# Swaps in an antibody Fv directed at a Toprim domain

A lone tyrosine is the only aromatic residue in this site on a Toprim domain-containing protein from Nitrososphaerota. It shares a helical surface with several acidic side chains, beside strands that carry both positive and negative charges. All structures and binding effects described here were computed, and none were measured.

Target sequence: MKEIVRYLNESCDEGAVILVEGVSDRKALLERGVKGKIITLHEFLRNFKTDIKGLKLITLLDLDREGENILRRIEEKYSTLLRLDNSARMRLRMTQRYKRGLRTIHQIFMPP

Starting Fv: VH: EVQLQQSGPELVQPGASVKISCKTSGYNANFLKMHWVKQSHGKSLEWIGGINMEKGKASYKQSFKDKATLTVDKSSSTAYMELNSLTSEDSAVYYCATNYFLYWGQGTLVTVSA VL: DILLTQSPAILSVSPGERVSFSCRASQSVFGNLHWFQQRINGSPRLLIEYVSKLLSGIPSRFSGSGSGTDFTLTINSVESEDIADYYCQQSISRPYTFGSGTKLEIK

Co-folded model of the target and the binder:
Amino acid sequence: MKEIVRYLNESCDEGAVILVEGVSDRKALLERGVKGKIITLHEFLRNFKTDIKGLKLITLLDLDREGENILRRIEEKYSTLLRLDNSARMRLRMTQRYKRGLRTIHQIFMPP
Amino acid sequence: EVQLQQSGPELVQPGASVKISCKTSGYNANFLKMHWVKQSHGKSLEWIGGINMEKGKASYKQSFKDKATLTVDKSSSTAYMELNSLTSEDSAVYYCATNYFLYWGQGTLVTVSA
Amino acid sequence: DILLTQSPAILSVSPGERVSFSCRASQSVFGNLHWFQQRINGSPRLLIEYVSKLLSGIPSRFSGSGSGTDFTLTINSVESEDIADYYCQQSISRPYTFGSGTKLEIK
Repeated sequence: MKEIVRYLNESCDEGAVILVEGVSDRKALLERGVKGKIITLHEFLRNFKTDIKGLKLITLLDLDREGENILRRIEEKYSTLLRLDNSARMRLRMTQRYKRGLRTIHQIFMPP
Repeated sequence: EVQLQQSGPELVQPGASVKISCKTSGYNANFLKMHWVKQSHGKSLEWIGGINMEKGKASYKQSFKDKATLTVDKSSSTAYMELNSLTSEDSAVYYCATNYFLYWGQGTLVTVSA
Repeated sequence: DILLTQSPAILSVSPGERVSFSCRASQSVFGNLHWFQQRINGSPRLLIEYVSKLLSGIPSRFSGSGSGTDFTLTINSVESEDIADYYCQQSISRPYTFGSGTKLEIK
């Protein structure tokens, strides 16, 4: 978990933005020490601007079926406009909370 | 399209300093970082560090913290790298590159000879 | 620091042949593995990011694969313009590191 938070912070220092599904996910990330810019899916879909071309978007969507479907839709629509990075999401599968069956970003990042 | 133009080659004596420039054009808000990379004698590439072009905050590979100083002039869209206390081990081609190493300058040859 | 080891150091092939470049990381990079081409007297050029995503303008004969610590760049039918050095690069953690390089020669 410490290494994932470091990656998120280093990536946002490079100009990346983190995408989560909802406000509870954003709150959990902030409480866990993430310091970069975090936007919700609702904010992303309502406020998309052409000036984000080439932006690195870190997709921290829930690791359940719904989150996977949302990720596929985002990849289909934005993969040529944005630099989509789902590596952190994939890395969450190595965490103890994921191994215990937790699938939402809020649950995985919730402080002990 | 982003284009990076570096300053010309440098021939310098040991112990001197050199300042290499990297002027950007076409840069946009999504490419806020400038990285510097060393390449000795056509060998592998070594990341030196990077600087935020808007805020001027730099980060360095540990081995270069006392060797390199990164700065930026935002008004001219120009990044700079100063290398101090030059030795023959500093002879290399030095590149600037945008974040994600997507766009690269043409390189600046630095030759340190007594 | 994450060491990237490329093998072989030199590949010598005929035009039209399929060639593969190997990159091995000293620890998992979780798909943060990218490939660069550098022609003689040229600057590095990003070919592939995130293992397999081909950049716009890069010929479709180039492809990438792999996971964990083992990655491969493939040219399915080598052309003379492909004469270059090829480097892998990881971005999972600072300091960012490049591989040792593989030189492609055409017979």

Numbering runs sequentially along each chain rather than by an antibody scheme. Antibody residues are labelled heavy or light, and all others belong to the target. Each variant was built on and compared with the reference, the best design up to that point.

In the starting model, heavy K33 and light R94 formed salt bridges with the acidic D13/E14 pair, and CDR-H3 set heavy Y100 against K56 and R83. Light N32 and light I92 met the tyrosine, Y7, while light E49 paired with R83.

## Heavy F31D + light E49A

Heavy F31D + light E49A was predicted to destabilize the complex severely, and the reference was kept. Heavy F31 had made no lasting contact, whereas light E49, a framework residue, had formed a salt bridge with R83. Alanine cannot supply that charge, which is a plausible cause. However, the variant could not be placed on the target with confidence, and the swaps were not separated.

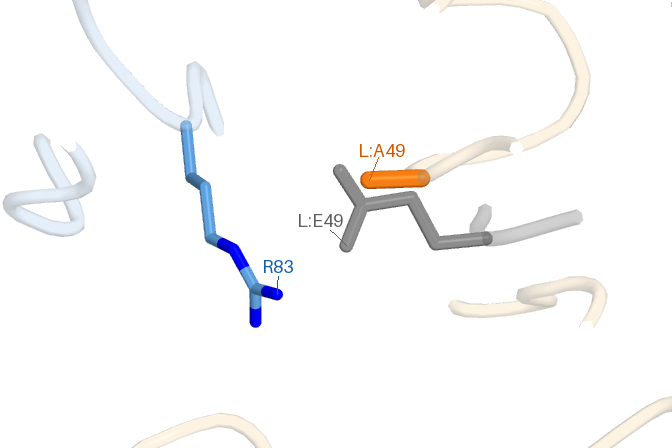
Light E49A beside target R83, with the old side chain in gray, the new one in orange and target residues in blue. Only one of the repeated predictions is pictured each time, with dashes for its possible hydrogen bonds; some don't hold up in repeat predictions, and the text doesn't count them.

## Heavy L32V + light G31N

Predicted affinity rose with heavy L32V + light G31N, which became the reference. Neither original residue had engaged the target steadily. In CDR-H1 the shorter, branched valine rested against E14, and in CDR-L1 the asparagine grazed N86, S87 and M90. Heavy Y100 also gained contact with E14, including a hydrogen bond to its backbone. A closer fit around E14 may explain the gain, though either swap could have contributed.

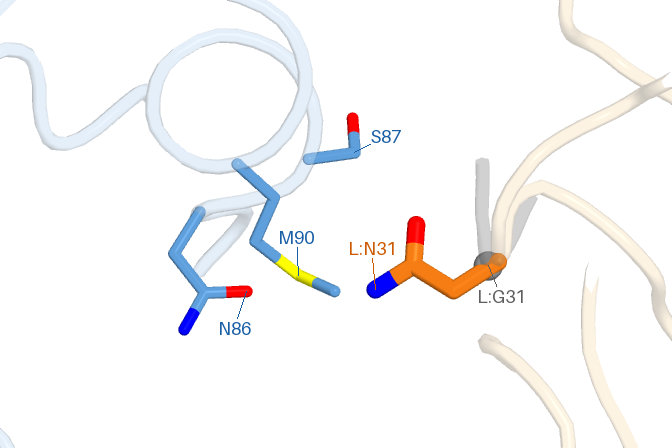
Light G31N with target N86, S87 and M90.

## Heavy A29L + heavy Y100G

The pair heavy A29L + heavy Y100G was expected to hurt binding and was dropped. Leucine lost the alanine's faint contact with D51. Glycine gave up the tyrosine's packing against E14, K56 and R83, and both heavy N99 and heavy G100 now hydrogen-bonded through their backbones to R83 instead of bonding to E14. CDR-H3 had thus exchanged one attachment for another, and the cost could not be assigned to either swap.

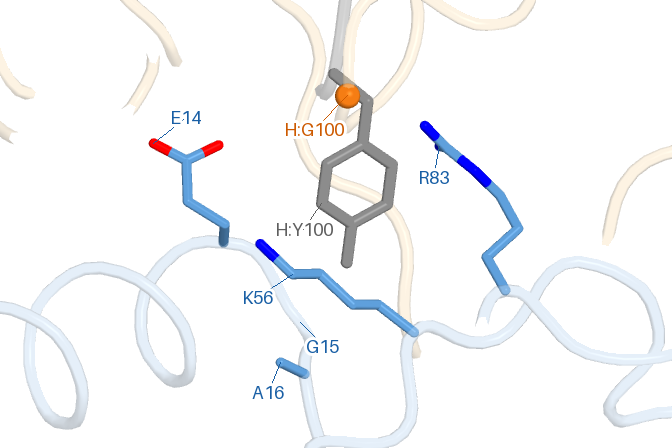
Heavy Y100G with target E14, G15, A16, K56 and R83.

## Heavy Y100N

With heavy Y100N alone, predicted affinity fell, so the reference stood. Asparagine still lay against R83 but lost K56 and E14, while heavy V32 picked up G15. It probably surrendered the ring's broad contact without gaining the backbone hydrogen bonds to R83 seen with glycine.

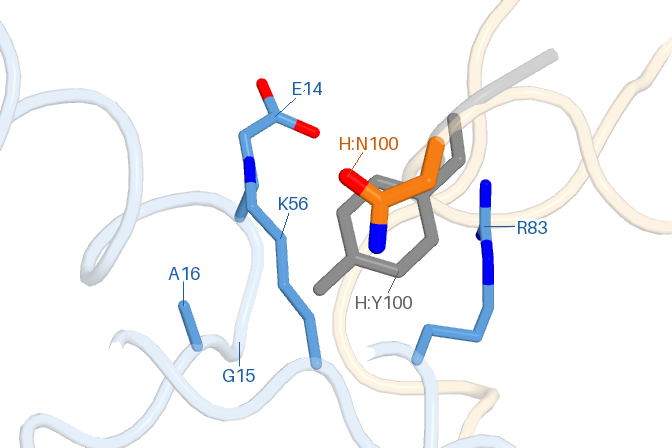
Heavy Y100N with target E14, K56 and R83.

## Light N32W + light I92M

Light N32W + light I92M caused a large drop in predicted affinity and was discarded. Light N32 had hydrogen-bonded to Y7 and S87, and light I92 had nestled against Y7 and R91. The pose shifted, leaving tryptophan against R6, Y7 and E10, and methionine against R6. Light F30 also came away from R91, and light Y50 from D85. The bulkier pair apparently did not fit around Y7 in the original orientation.

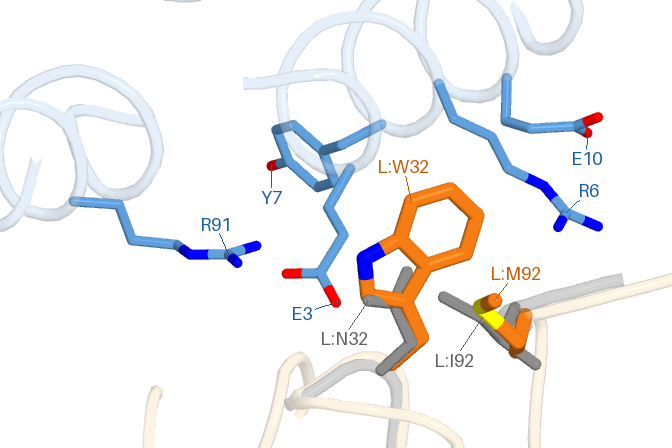
Light N32W + light I92M with target R6, Y7, E10 and R91, the old binder laid onto the new pose.

## Heavy N99R + light I92Y

Heavy N99R + light I92Y was predicted to be strongly destabilizing and was not retained. The long arginine bonded to the backbone of G54, where asparagine had bonded to that of E14. The tyrosine kept R91 and made a backbone hydrogen bond to R6, but lost Y7. Heavy Y100 and heavy N30 also lost hydrogen bonds, suggesting that one or both larger side chains had disturbed the surrounding fit.

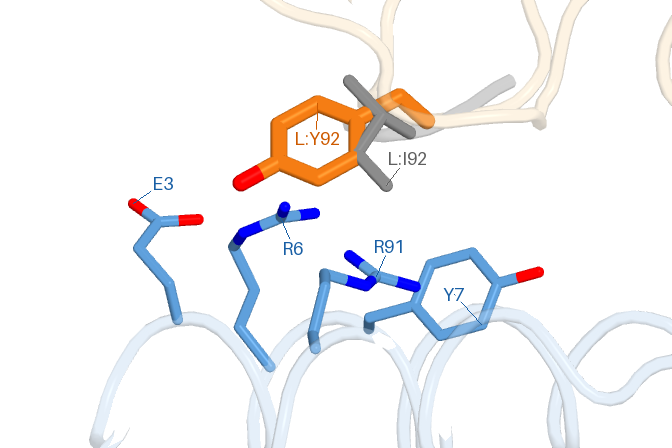
Light I92Y with target R6, Y7 and R91.

## Heavy V32G + light R94Y

Predicted affinity fell steeply for heavy V32G + light R94Y, and the reference was unchanged. Glycine only brushed E14, against which valine had rested. In CDR-L3, tyrosine stayed against E10 and hydrogen-bonded to E14, but as a neutral residue it could not replace the arginine's salt bridges to D13 and E14. Heavy H35 and heavy Y100 also lost contacts with E14. Both swaps loosened the hold on this acidic patch, so both may have contributed.

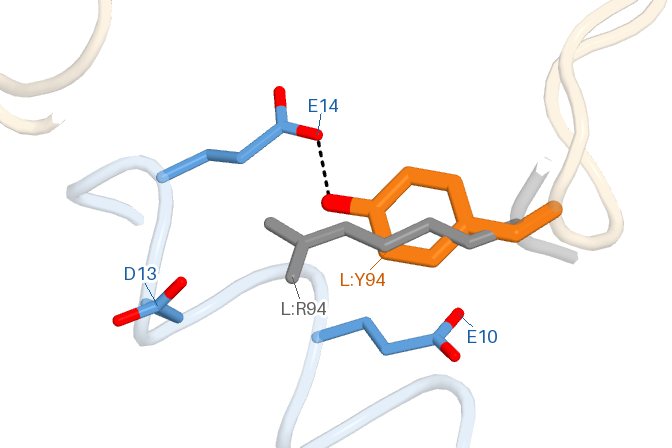
Light R94Y with target E10, D13 and E14.

## Light S93G

Light S93G left predicted affinity about the same and was not adopted. Serine and glycine each made only glancing contact with E10, so the hydroxyl seemed to add little.

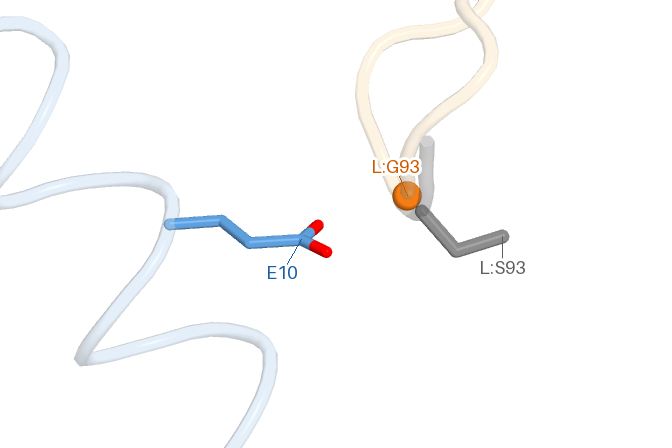
Light S93G with target E10.

## Heavy K33F

Heavy K33F was predicted to stabilize the complex and became the new reference. The phenyl ring lay against D13 and E14 as lysine had, but without the salt bridge to D13. Heavy N52 in CDR-H2 gained hydrogen bonds to the side chain and backbone of D13, while heavy H35, heavy Y100 and light R94 lost some contact with E14 or E10. Exposed salt bridges often yield little net energy because both charges must shed water. A flat ring with a neutral polar neighbour may have suited this spot better.

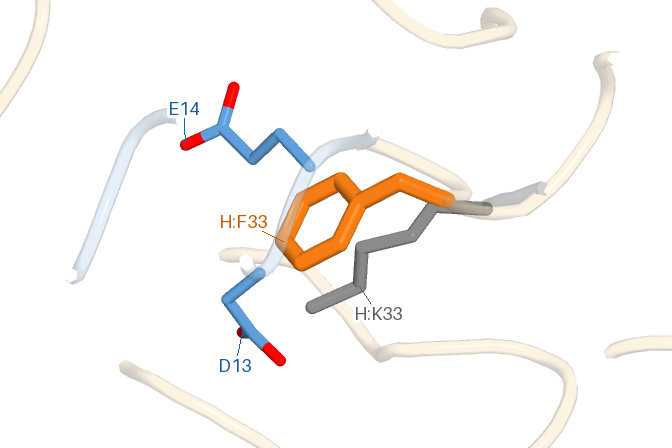
Heavy K33F with target D13 and E14.

## Light E49Q + light Y50D

Light E49Q + light Y50D lowered predicted affinity and was set aside. Glutamine remained against R83 but lacked the charge for a salt bridge, which the new aspartate formed instead. The tyrosine's packing against R83 and D85 and its hydrogen bond to D85 were lost, as was the bond from heavy N52 to the D13 side chain. Moving the negative charge along by one position apparently did not make up for these losses.

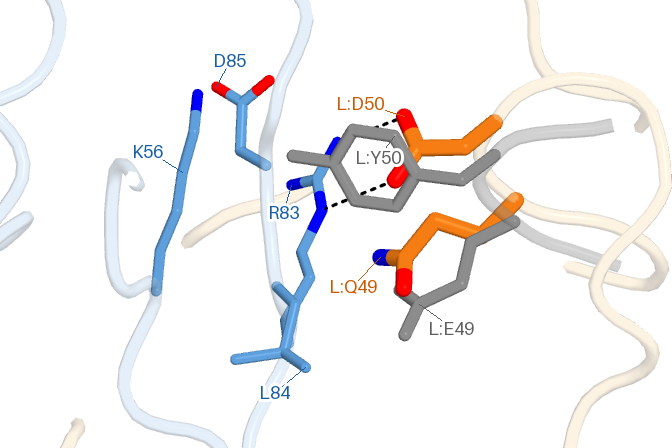
Light E49Q + light Y50D with target K56, R83, L84 and D85.

## Heavy N30A

Heavy N30A was expected neither to help nor to hurt appreciably, and the asparagine was kept. Alanine lost the hydrogen bond to the backbone of K53 and made no regular contact in its place, implying that this bond was dispensable.

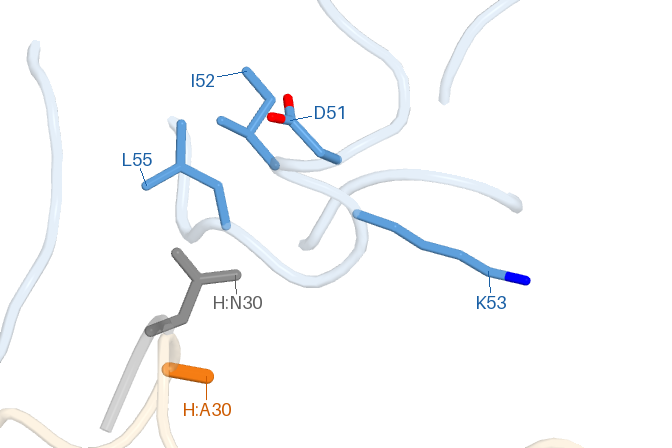
Heavy N30A with target D51, I52, K53 and L55.

## Heavy Y27N + heavy F33L

Predicted affinity declined with heavy Y27N + heavy F33L, which was not carried forward. Heavy position 27 had no consistent target contact in either form. Leucine kept E14 but no longer reached D13, and heavy N52 lost its bond to the D13 side chain. Leucine may have covered the patch less well than a ring, although an indirect effect of heavy Y27N on the loop could not be excluded.

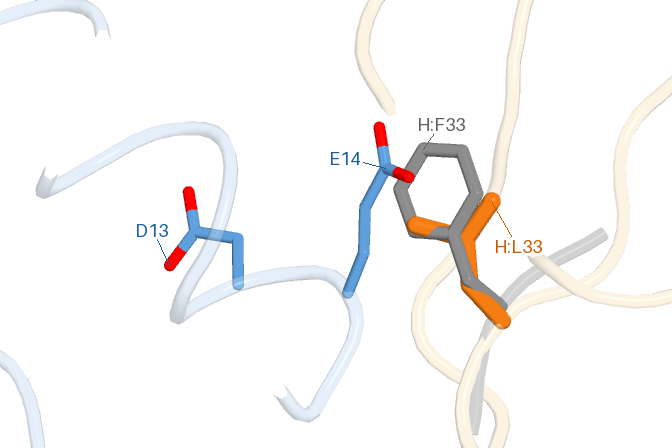
Heavy F33L with target D13 and E14.

## Heavy F33Y + heavy Y100G

Heavy F33Y + heavy Y100G made little difference to predicted affinity, and the reference remained. The tyrosine covered D13 and E14 as phenylalanine had, though heavy N52 lost its bond to the D13 side chain. Glycine again traded the old ring's contacts for backbone hydrogen bonds from heavy N99 and heavy G100 to R83. The swaps may each have been neutral, or may have offset one another.

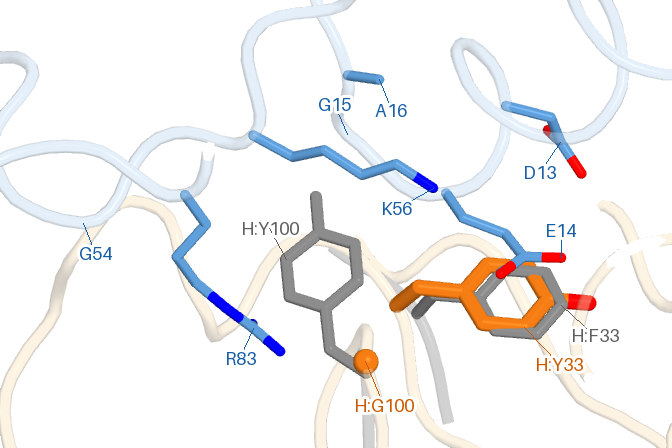
Heavy F33Y + heavy Y100G with target D13, E14, K56 and R83.

## Heavy F33R + light S91I

Heavy F33R + light S91I was expected to hurt binding badly and was rejected. Arginine restored a salt bridge to D13, and heavy H35 regained E14, but heavy N52 lost its hydrogen bonds to D13. Isoleucine only skimmed Y7 and K56, much as serine had skimmed Y7. The result was consistent with the earlier preference for a ring over a cation at heavy position 33, but added bulk in CDR-L3 could also have been responsible.

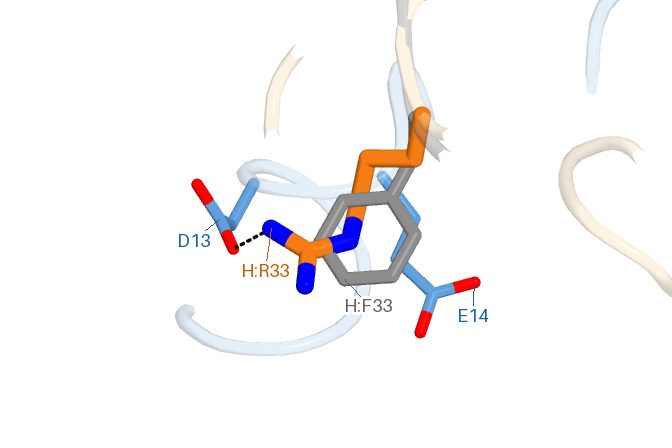
Heavy F33R with target D13 and E14.

## Light N32R + light K53H

A large fall in predicted affinity followed light N32R + light K53H, so neither swap was kept. Arginine retained the hydrogen bond to Y7 and formed a salt bridge with D85, but lost the bond to S87 and brought its positive charge close to K56. Light Y50 no longer bonded to D85. Histidine, shorter than lysine, lost the hydrogen bonds to the backbone of S79 and L82. Repulsion and the lost bonds together probably outweighed the new ion pair.

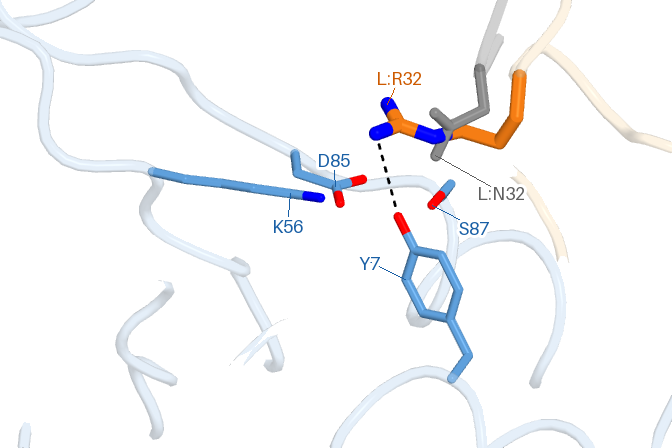
Light N32R with target Y7, K56, D85 and S87.

## Heavy Y100G + light S91G

Heavy Y100G + light S91G was expected to help binding and replaced the reference. Heavy N99 and heavy G100 once more turned from E14 to bond through their backbones with R83, and light N31 settled against S87. Light G91, like the serine, made only marginal contact with Y7. Removing both side chains may have let the loops sit closer to the target. Because heavy Y100G had given different outcomes with other partners, the benefit could be credited only to the pair.

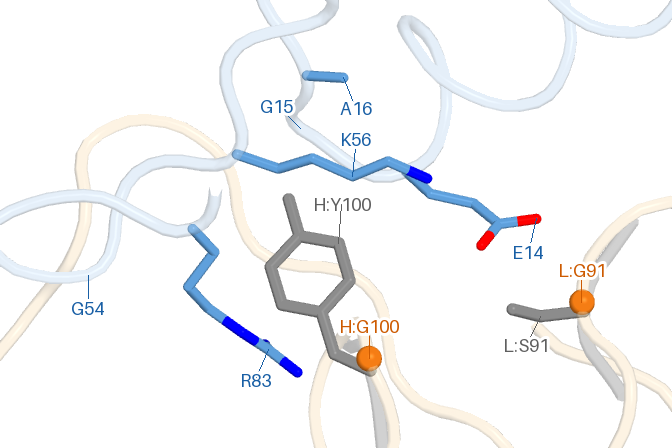
Heavy Y100G + light S91G with target E14, K56 and R83.

## Heavy F33K + light G91V

Heavy F33K + light G91V was predicted to destabilize the complex markedly and was not taken up. Lysine recovered its salt bridge to D13, but heavy N52 lost its bond to the D13 backbone. Valine remained only loosely in touch with Y7, and light F30 came away from M90 and M94. Undoing the favorable heavy K33F swap probably accounted for part of the loss, and a branched residue at light position 91 may have added to it.

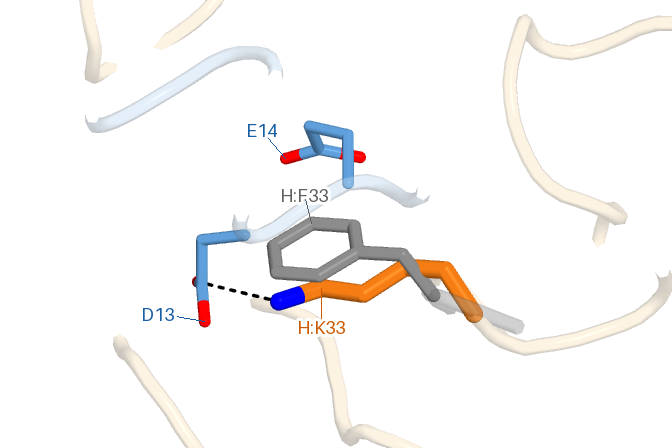
Heavy F33K with target D13 and E14.

## The final design and what the target favors

The best design carried heavy L32V + K33F + Y100G and light G31N + S91G. Its interface was modelled with confidence, and its predicted affinity was far above that of the starting Fv.

Final Fv: VH: EVQLQQSGPELVQPGASVKISCKTSGYNANFVFMHWVKQSHGKSLEWIGGINMEKGKASYKQSFKDKATLTVDKSSSTAYMELNSLTSEDSAVYYCATNGFLYWGQGTLVTVSA VL: DILLTQSPAILSVSPGERVSFSCRASQSVFNNLHWFQQRINGSPRLLIEYVSKLLSGIPSRFSGSGSGTDFTLTINSVESEDIADYYCQQGISRPYTFGSGTKLEIK

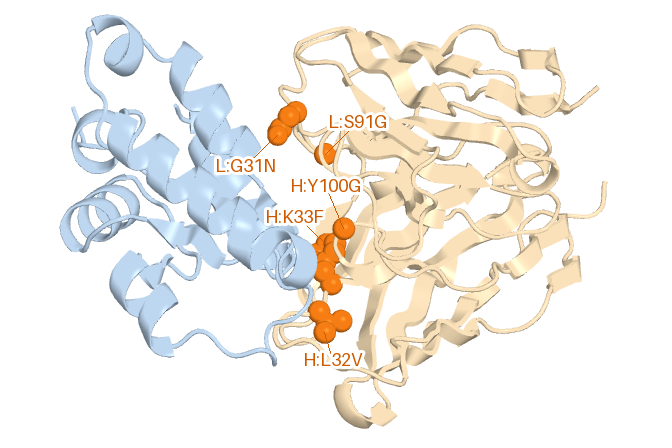
The final complex, with the target in pale blue, the binder in pale orange and side chains that differ from the start as orange spheres.

At the acidic helix, the predictions favored an aromatic ring at heavy position 33 against E14, with heavy N52 hydrogen-bonding to D13. Light R94 supplied the complementary positive charge and light Y96 a further hydrogen bond to E14. Lysine or arginine at heavy position 33 fared worse despite pairing with D13.

On the strand, the favored arrangement held R83 between the carboxylate of light E49, heavy L102 and the backbone of heavy N99 and heavy G100, while light Y50 covered L84 and bonded to D85. Glycine at heavy position 100 improved the prediction only alongside glycine at light position 91.

Around Y7 and the neighbouring helix, the models favored compact polar residues at light positions 31 and 32, isoleucine at light position 92, and the ring of light F30 over M90, R91 and M94. Heavy N30 and light S93 mattered little.

Though mostly drawn from paired swaps, the predictions argued against added bulk at light positions 32, 91 and 92 or heavy position 99, against a positive charge near K56, and against removing the charge of light E49 or light R94.